Client: The target is an EF-hand domain-containing protein from Didymodactylos carnosus.

Target sequence: MGVSGEVSQSEMLEINRSFREFDQDKNGYITRDEVKECLKKANVRALDAIVDHTLKEMDHSGDGRVSYAEYLKFMTAVYLGEHSDLKRQ

Starting nanobody: EVQLAESGGGLVEPGGSLRLSCAASGRISRILFMGWGRQAPGKQRELVATIFRRGVTFYVDSVKGRFTISRDNAKNTVYLQMNSLKPEDTAVYYCNALTYRLSGGLENSWGQGTQVTVSS

The predicted pose of the binder on its target:
């Protein structure tokens, strides 16, 4: 891993940038509609259940939307591999 | 970027079984979920089974109880076990991964596809 449980400076910049691209209406949260729109842009004909579960994986507080703090916690775990069921190459 | 390689398609009689495999490589730590889509002639591609990084699975109604998605983390491979196959399952099956892009947002990656044909 090489990082003592923390992401690199460049990875942190990527995480901050990606939050801003998810939060397109700039309300400080990632919402269900924003997740759904991102899936549509990725050409995924997703079921409502997939949209809801994607949001739920990010929404630690369970309030139905994802704050920056929750996004940071989730994405840090992704970059460090804690939530991946597949091994990092 | 994530690379996906499918295998396991073929010709099978109704009621038969096939197991599809999809090996993932590249930036796999950024995968939100993997899954399988299918595209029958003249139809749009649609996801039929997904598995999230924590193991939660979702299926479309037409395959529930017949198809099972699973994962082998040591091989970075997901499988689709297809049982009780019907002619309506005939399609090209594509492995799918939804990942975070380096520039932000989500990116959907698809493999090249493997043909599944169910006919008597």
């Amino acid at each position: 891993m090489g990082v003592s449980g923390e992401v690199s400076q460049s990875e942190m910049l990527e995480i901050n940038r990606s939050f801003r691209e998810f939060d397109q209406d700039k309300n400080g949260y990632i919402t269900r509609d924003e997740v759904k729109e991102c899936l549509k842009k990725a050409n995924v004909r997703a079921l409502d259940a997939i949209v809801d579960h994607t949001l739920k994986e990010m929404d630690h507080s369970g309030d139905g939307r994802v704050s920056y703090a929750e996004y940071l916690k989730f994405m840090t775990a992704v970059y460090l591999g804690e939530h991946s069921d597949l091994k990092r190459q | 970027e994530v690379q996906l390689a499918e295998s396991g398609g073929g010709l099978v009689e109704p009621g038969g079984s096939l197991r599809l495999s999809c090996a993932a490589s590249g930036r796999i730590s950024r995968i939100l979920f993997m899954g399988w889509g299918r595209q029958a002639p003249g139809k749009q591609r649609e996801l039929v089974a997904t598995i999230f990084r924590r193991g939660v699975t979702f299926y479309v109604d037409s395959v529930k109880g017949r198809f099972t998605i699973s994962r082998d983390n040591a091989k970075n491979t997901v499988y689709l076990q297809m049982n009780s196959l019907k002619p309506e399952d005939t399609a090209v099956y594509y492995c799918n991964a939804l990942t975070y892009r380096l520039s932000g947002g989500l990116e959907n990656s698809w493999g090249q596809g493997t043909q599944v044909t169910v006919s008597s």

Consultant: Every structure and binding outcome here is a prediction, with no measured affinity behind it.

Client: Numbering each chain sequentially, what does Phe58Ser/Gly104Lys do to the nanobody?

Consultant: It is predicted to be damaging. CDR2 loses an aromatic ring and CDR3 gains a positive charge, but neither this mutant nor the start is placed reliably on the target, so contacts cannot explain it. The start remains the template.

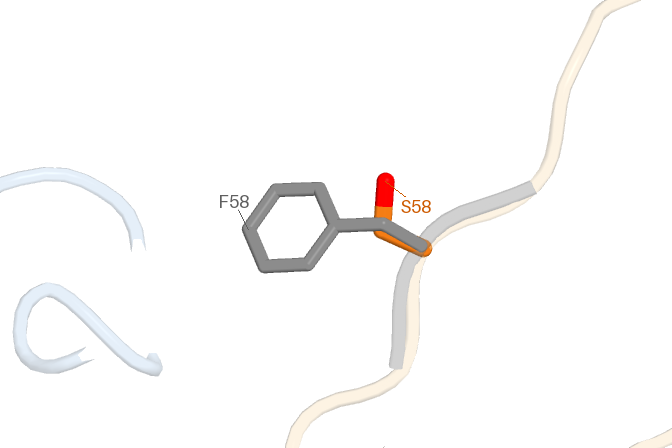
Phe58Ser, with the old binder laid onto the new pose, shows the old side chain in gray and the new in orange, with no target residue (blue in close-ups) near enough to draw. Dashes in these pictures mark polar contacts in a single prediction; the text counts only contacts that most of the models share.

Client: And Ser103Pro/Leu106Phe, in CDR3?

Consultant: This mutant is predicted to be advantageous and becomes the template. A defined pose emerges, with Phe106 among the target's Phe22, Val35, Cys38, Leu39 and Thr54, a largely hydrophobic patch suited to a phenyl ring. Pro103 rests against target Arg17 and forms a backbone-to-backbone hydrogen bond with Ser18. Either change could be responsible.

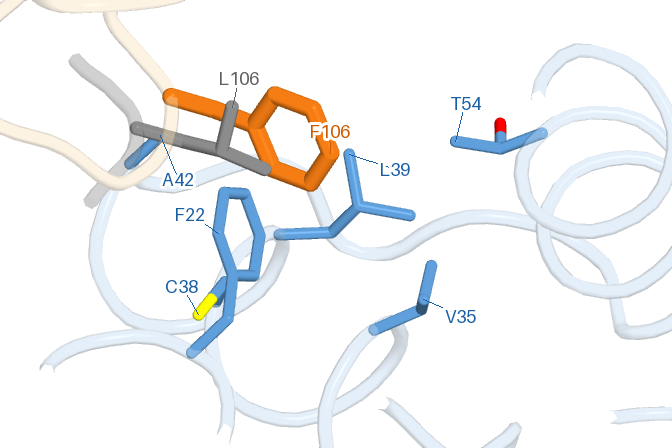
Leu106Phe is shown with target Phe22, Val35, Cys38, Leu39 and Thr54.

Client: What about Arg54Asp/Leu102Ala?

Consultant: The pair is predicted to be tolerated, and the template stays. In CDR2, Arg54 only grazes target Glu57 and Lys87, whereas Asp54 hydrogen-bonds to His53 but brings a like charge near Glu57. Ala102 gives up CDR3 packing against target Tyr79, while binder Arg27 gains a salt bridge to target Glu82. Gains and losses may cancel.

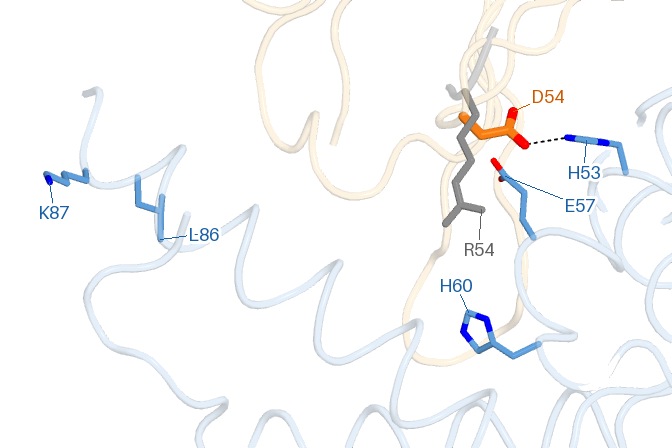
Arg54Asp appears beside target His53, Glu57 and Lys87.

Client: How does Tyr100Ser/Pro103Lys fare?

Consultant: It is predicted to be damaging. Tyr100 in CDR3 lies against target Phe74 and Met75, while the small, polar serine only skims Met75 and Val78. Lys103 loses proline's packing against target Arg17 and the hydrogen bond to Ser18. Both losses may matter.

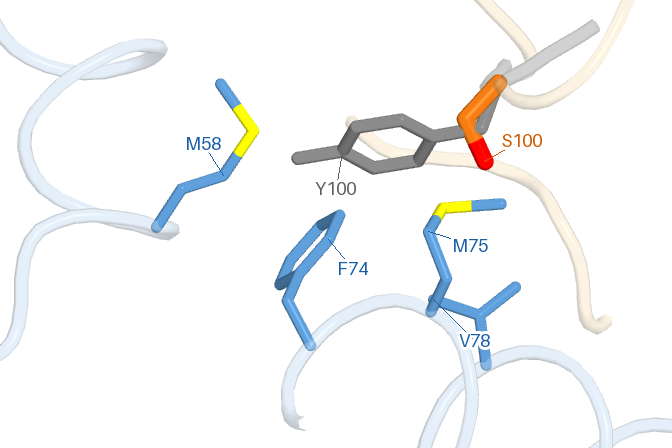
Tyr100Ser is shown with target Phe74, Met75 and Val78.

Client: And Phe52Tyr/Leu98Tyr?

Consultant: This is predicted to be severely damaging, leaving no reliable pose. In the template, Phe52 of CDR2 meets target Ile50, His53, Thr54 and Glu57, and Leu98 of CDR3 meets target Leu39. These sites may lack room for extra bulk or hydroxyls.

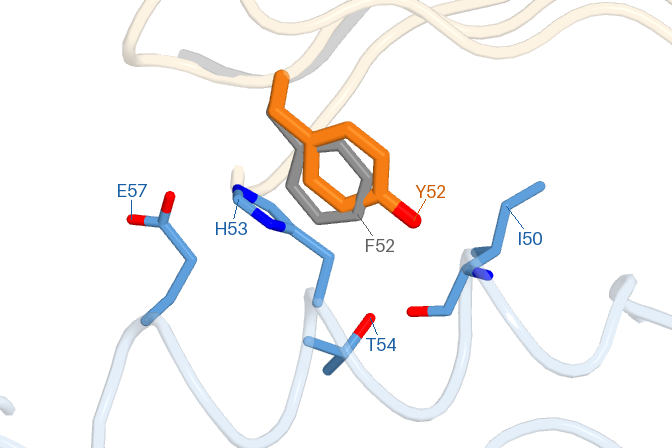
Phe52Tyr, laid onto the template's pose, appears with target Ile50, His53, Thr54 and Glu57.

Client: What of Leu32Val/Leu98Tyr?

Consultant: It too is predicted to be highly damaging, with no dependable placement. Valine shortens a CDR1 side chain that reaches target Thr54 and Glu57. The recurrence of Leu98Tyr makes it a suspect, though it is not isolated.

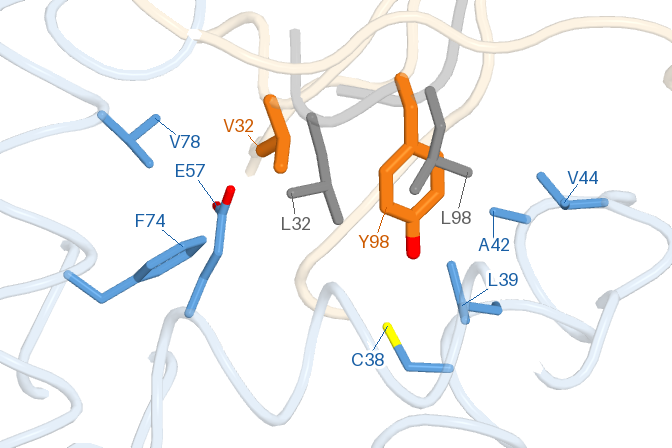
Leu32Val/Leu98Tyr is drawn with target residues including Leu39, Val44 and Glu57.

Client: Phe52Asn/Phe58Tyr, both in CDR2?

Consultant: The mutant is predicted to be damaging, and its pose is uncertain. Asparagine removes the ring lying along the target helix, while tyrosine adds a hydroxyl where Phe58 meets target Ala49, Ile50 and His53. Greater polarity may suit this surface poorly.

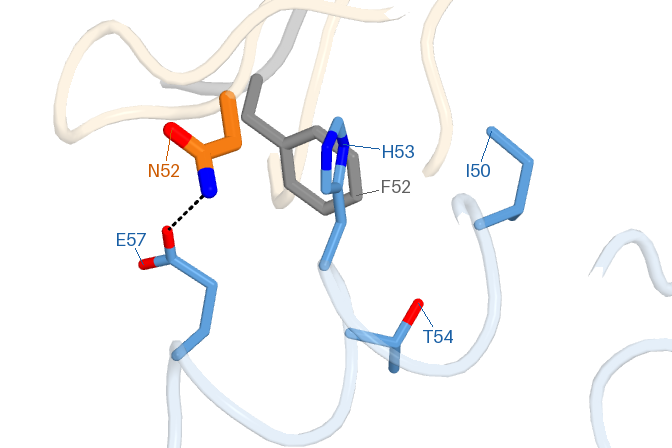
Phe52Asn is shown with target Ile50, His53, Thr54 and Glu57.

Client: What happens with Phe106Ile/Asn108Leu?

Consultant: These CDR3 changes are predicted to be very damaging, and no clear binding mode remains. Isoleucine may fill the patch around target Phe22 less well than a ring. Leucine removes a polar amide beside target Ala42 and Val44. Their effects cannot be separated.

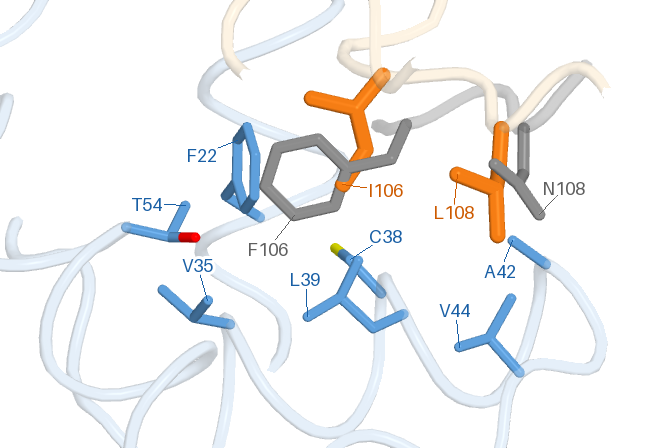
Phe106Ile/Asn108Leu appears with target Phe22, Leu39, Ala42 and Val44.

Client: And Phe106Tyr alone?

Consultant: That change is predicted to be severely damaging. One added hydroxyl is enough to lose the defined pose, probably because the pocket lined by target Phe22, Val35 and Leu39 accommodates a polar group badly.

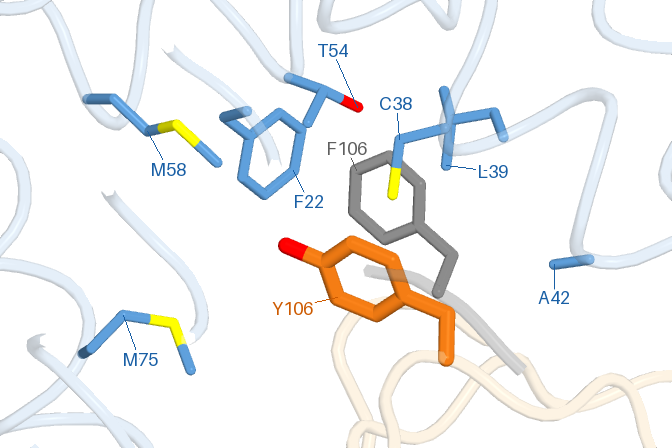
Phe106Tyr is drawn with target Phe22, Cys38, Leu39 and Thr54.

Client: How about Pro103Ala/Gly105Val?

Consultant: It is predicted to be tolerated, without replacing the template. Gly105 merely brushes target Glu21 and Phe22; valine sits against both, plus Ser18 and Cys38. However, Ala103 loses proline's contacts and Phe106 leaves target Thr54, plausibly offsetting that gain.

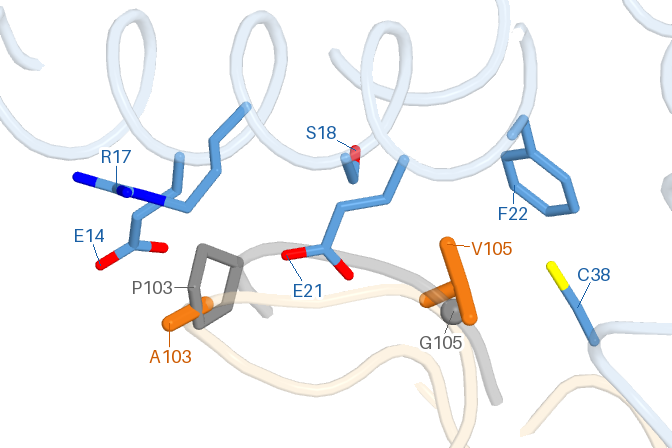
Pro103Ala/Gly105Val is shown with target Arg17, Ser18, Glu21, Phe22 and Cys38.

Client: Leu102Ala/Gly105Val?

Consultant: Together they are predicted to be highly damaging, with no trustworthy pose. Trimming Leu102, which leans on target Tyr79, may contribute. Yet each change also occurs in a tolerated mutant, so the contacts do not explain so large a drop.

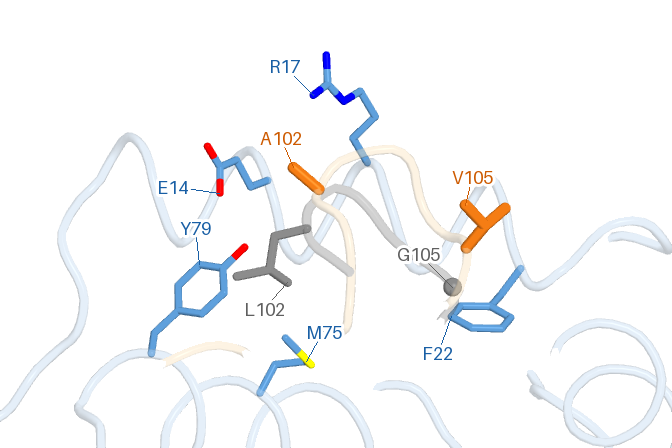
Leu102Ala/Gly105Val appears with target Glu14, Phe22 and Tyr79.

Client: What does Phe33Thr do in CDR1?

Consultant: It is predicted to be severely damaging. Phe33 covers target Leu39 and Ile50, and with threonine the nanobody has no convincing placement. A small polar residue presumably cannot span those hydrophobic side chains.

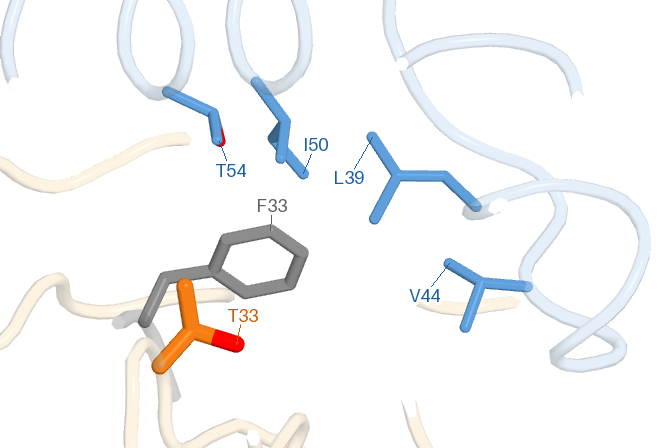
Phe33Thr is drawn with target Leu39, Val44, Ile50 and Thr54.

Client: And Phe52Tyr/Leu98Trp?

Consultant: This pair is predicted to be very damaging, again without a settled pose. Tryptophan may crowd target Leu39, as tyrosine might, but the added hydroxyl at binder position 52 could also be responsible.

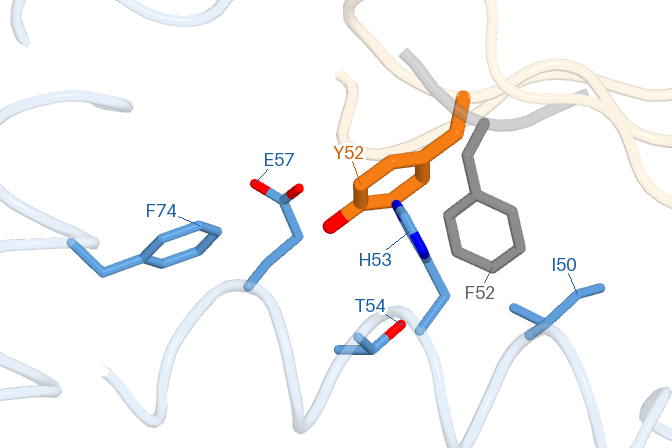
Phe52Tyr is shown with target Ile50, His53, Thr54, Glu57 and Phe74.

Client: What about Phe33Ile/Val56His?

Consultant: It is predicted to be damaging. Ile33 loses target Leu39 and scarcely reaches Ile50, while His56 in CDR2 keeps valine's contact with target His53. Binder Thr50 and Phe58 also lose target Ile50. This looser packing seems to outweigh new polar links from CDR1 to target Glu82 and Asp85.

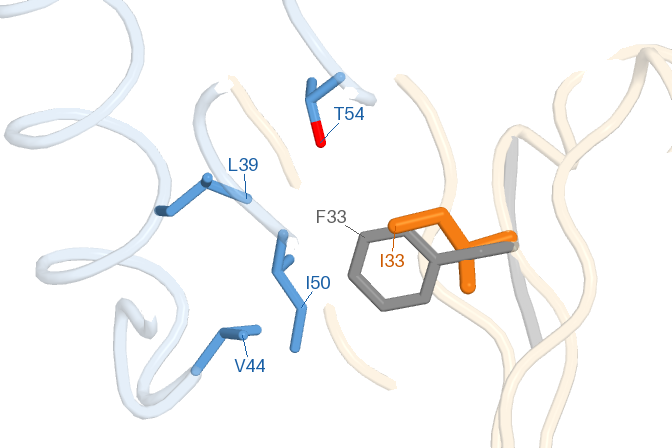
Phe33Ile appears with target Leu39, Val44, Ile50 and Thr54.

Client: Tyr59Asn/Phe106Tyr?

Consultant: The mutant is predicted to be damaging. Asn59 in CDR2 loses a faint contact with target Leu47, and Tyr106 retains only target Phe22 and Cys38. The pose shifts, bringing binder Arg53 against target Val78 and Ser84. The hydroxyl again looks unwelcome, though why this is milder than Phe106Tyr alone is unclear.

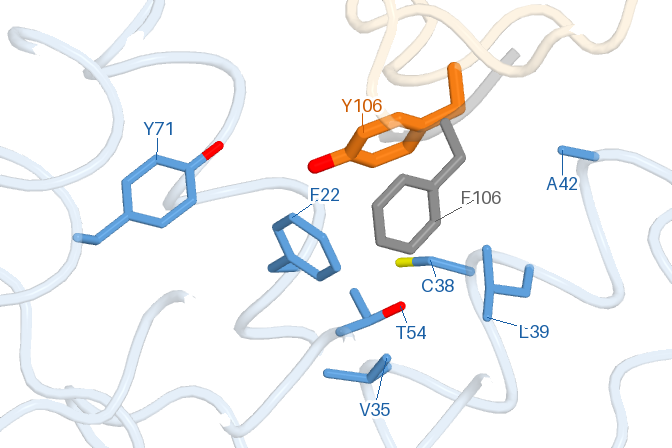
Phe106Tyr is drawn with target Phe22, Val35, Cys38 and Leu39.

Client: How does Phe52Leu/Tyr100Lys do?

Consultant: It is predicted to be severely damaging, and the complex becomes ill-defined. Both positions lose aromatic rings, and lysine would put a charge beside the target's nonpolar Phe74 and Met75. Either could be costly.

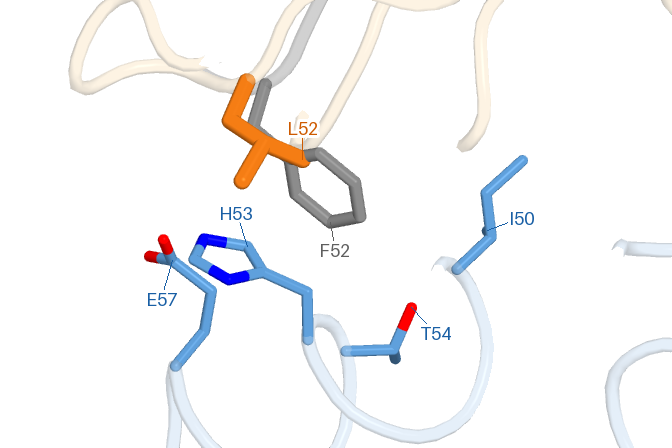
Phe52Leu, laid onto the template's pose, is shown with target Ile50, His53, Thr54 and Glu57.

Client: And Phe33Ile/Arg54His?

Consultant: These are predicted to be highly damaging, with no secure pose. Since Arg54 has little target contact in the template, losing the Phe33 ring is the likelier cause, consistent with the other replacements there.

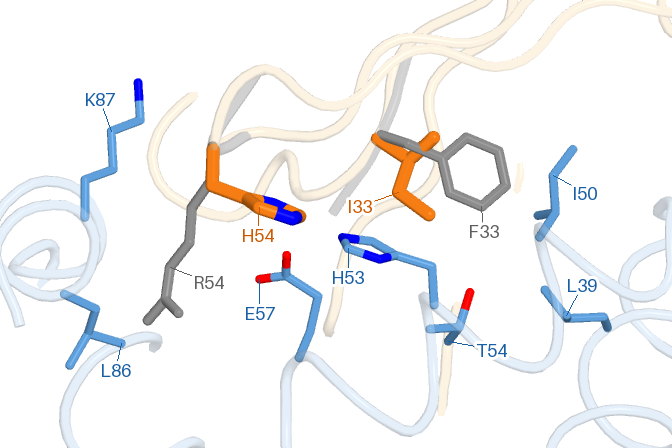
Phe33Ile/Arg54His, laid onto the template's pose, appears with target Leu39, Ile50, Glu57 and Lys87.

Client: What of Tyr100Phe/Gly105Val?

Consultant: This pair is predicted to be advantageous and becomes the template. Phe100 keeps target Phe74 and Met75 without the hydroxyl, and Val105 adds packing against target Ser18, Glu21, Phe22 and Cys38. Binder Arg27 gains a salt bridge to target Glu82, although Pro103 and Phe106 lose target Arg17 and Thr54, respectively. A better nonpolar fit is plausible, but neither change earns sole credit.

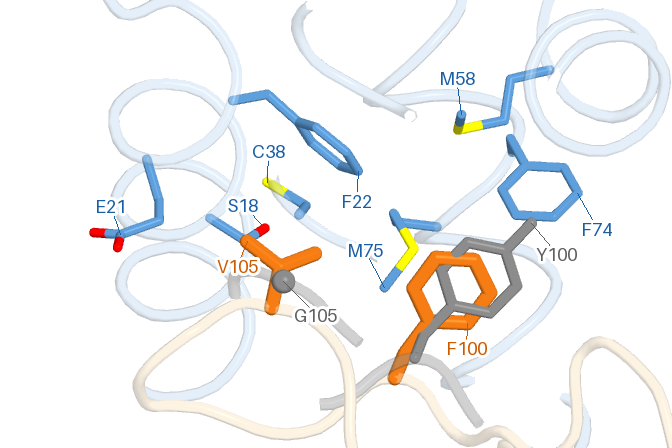
Tyr100Phe/Gly105Val is shown with target Glu21, Phe22, Cys38, Phe74 and Met75.

Client: And Val56Leu?

Consultant: The change is predicted to be advantageous and is kept. Leucine retains target His53 and also reaches target Lys56. Binder Leu47, in the framework, gains target Ile50, and binder Arg53 gains target Phe74 and Val78. Meanwhile, binder Phe33, Phe58 and Leu98 lose target Ile50, His53 and Leu39, respectively, so the benefit may reflect wider resettling as well as longer reach.

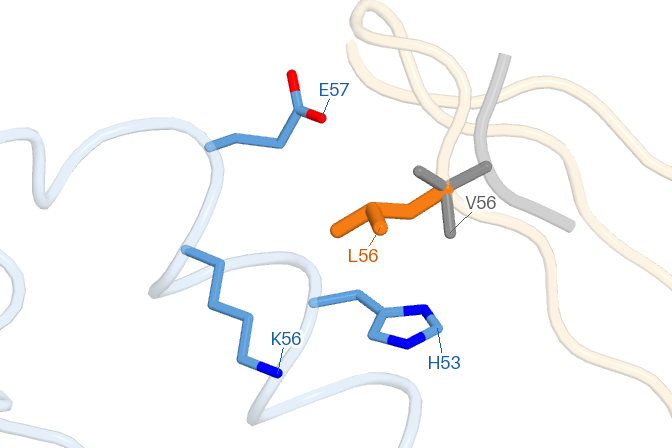
Val56Leu is drawn with target His53, Lys56 and Glu57.

Client: Which design is best overall?

Consultant: Val56Leu/Tyr100Phe/Ser103Pro/Gly105Val/Leu106Phe is predicted to be strongly advantageous over the start, with moderate confidence in its modelled interface.

Final sequence: EVQLAESGGGLVEPGGSLRLSCAASGRISRILFMGWGRQAPGKQRELVATIFRRGLTFYVDSVKGRFTISRDNAKNTVYLQMNSLKPEDTAVYYCNALTFRLPGVFENSWGQGTQVTVSS

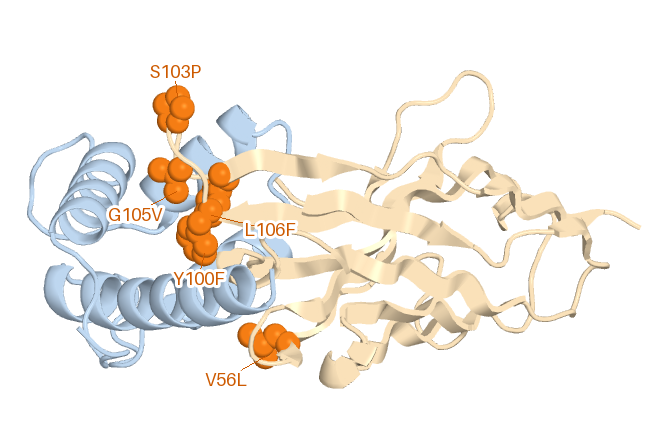
The final complex shows the target in pale blue and the binder in pale orange, with side chains that differ from the start as orange spheres.

Client: What does this target want from a binder?

Consultant: The predictions favor a hydrophobic CDR3, with Phe106 against target Phe22, Cys38 and Leu39, Val105 alongside, and Phe100 on target Phe74 and Met75. Leu102 and Pro103 are best retained with them. In CDR2, they favor phenyl rings at 52 and 58 and leucine at 56, along the target helix from Ala49 to Glu57. In CDR1, Arg27 and Arg30 form modelled salt bridges with target Glu82, though no mutant tests them.

They disfavor a hydroxyl at binder position 106 and a smaller residue at 33. Paired changes also suggest avoiding bulky aromatics at 98, replacements for Phe52, and small polar or charged residues at 100.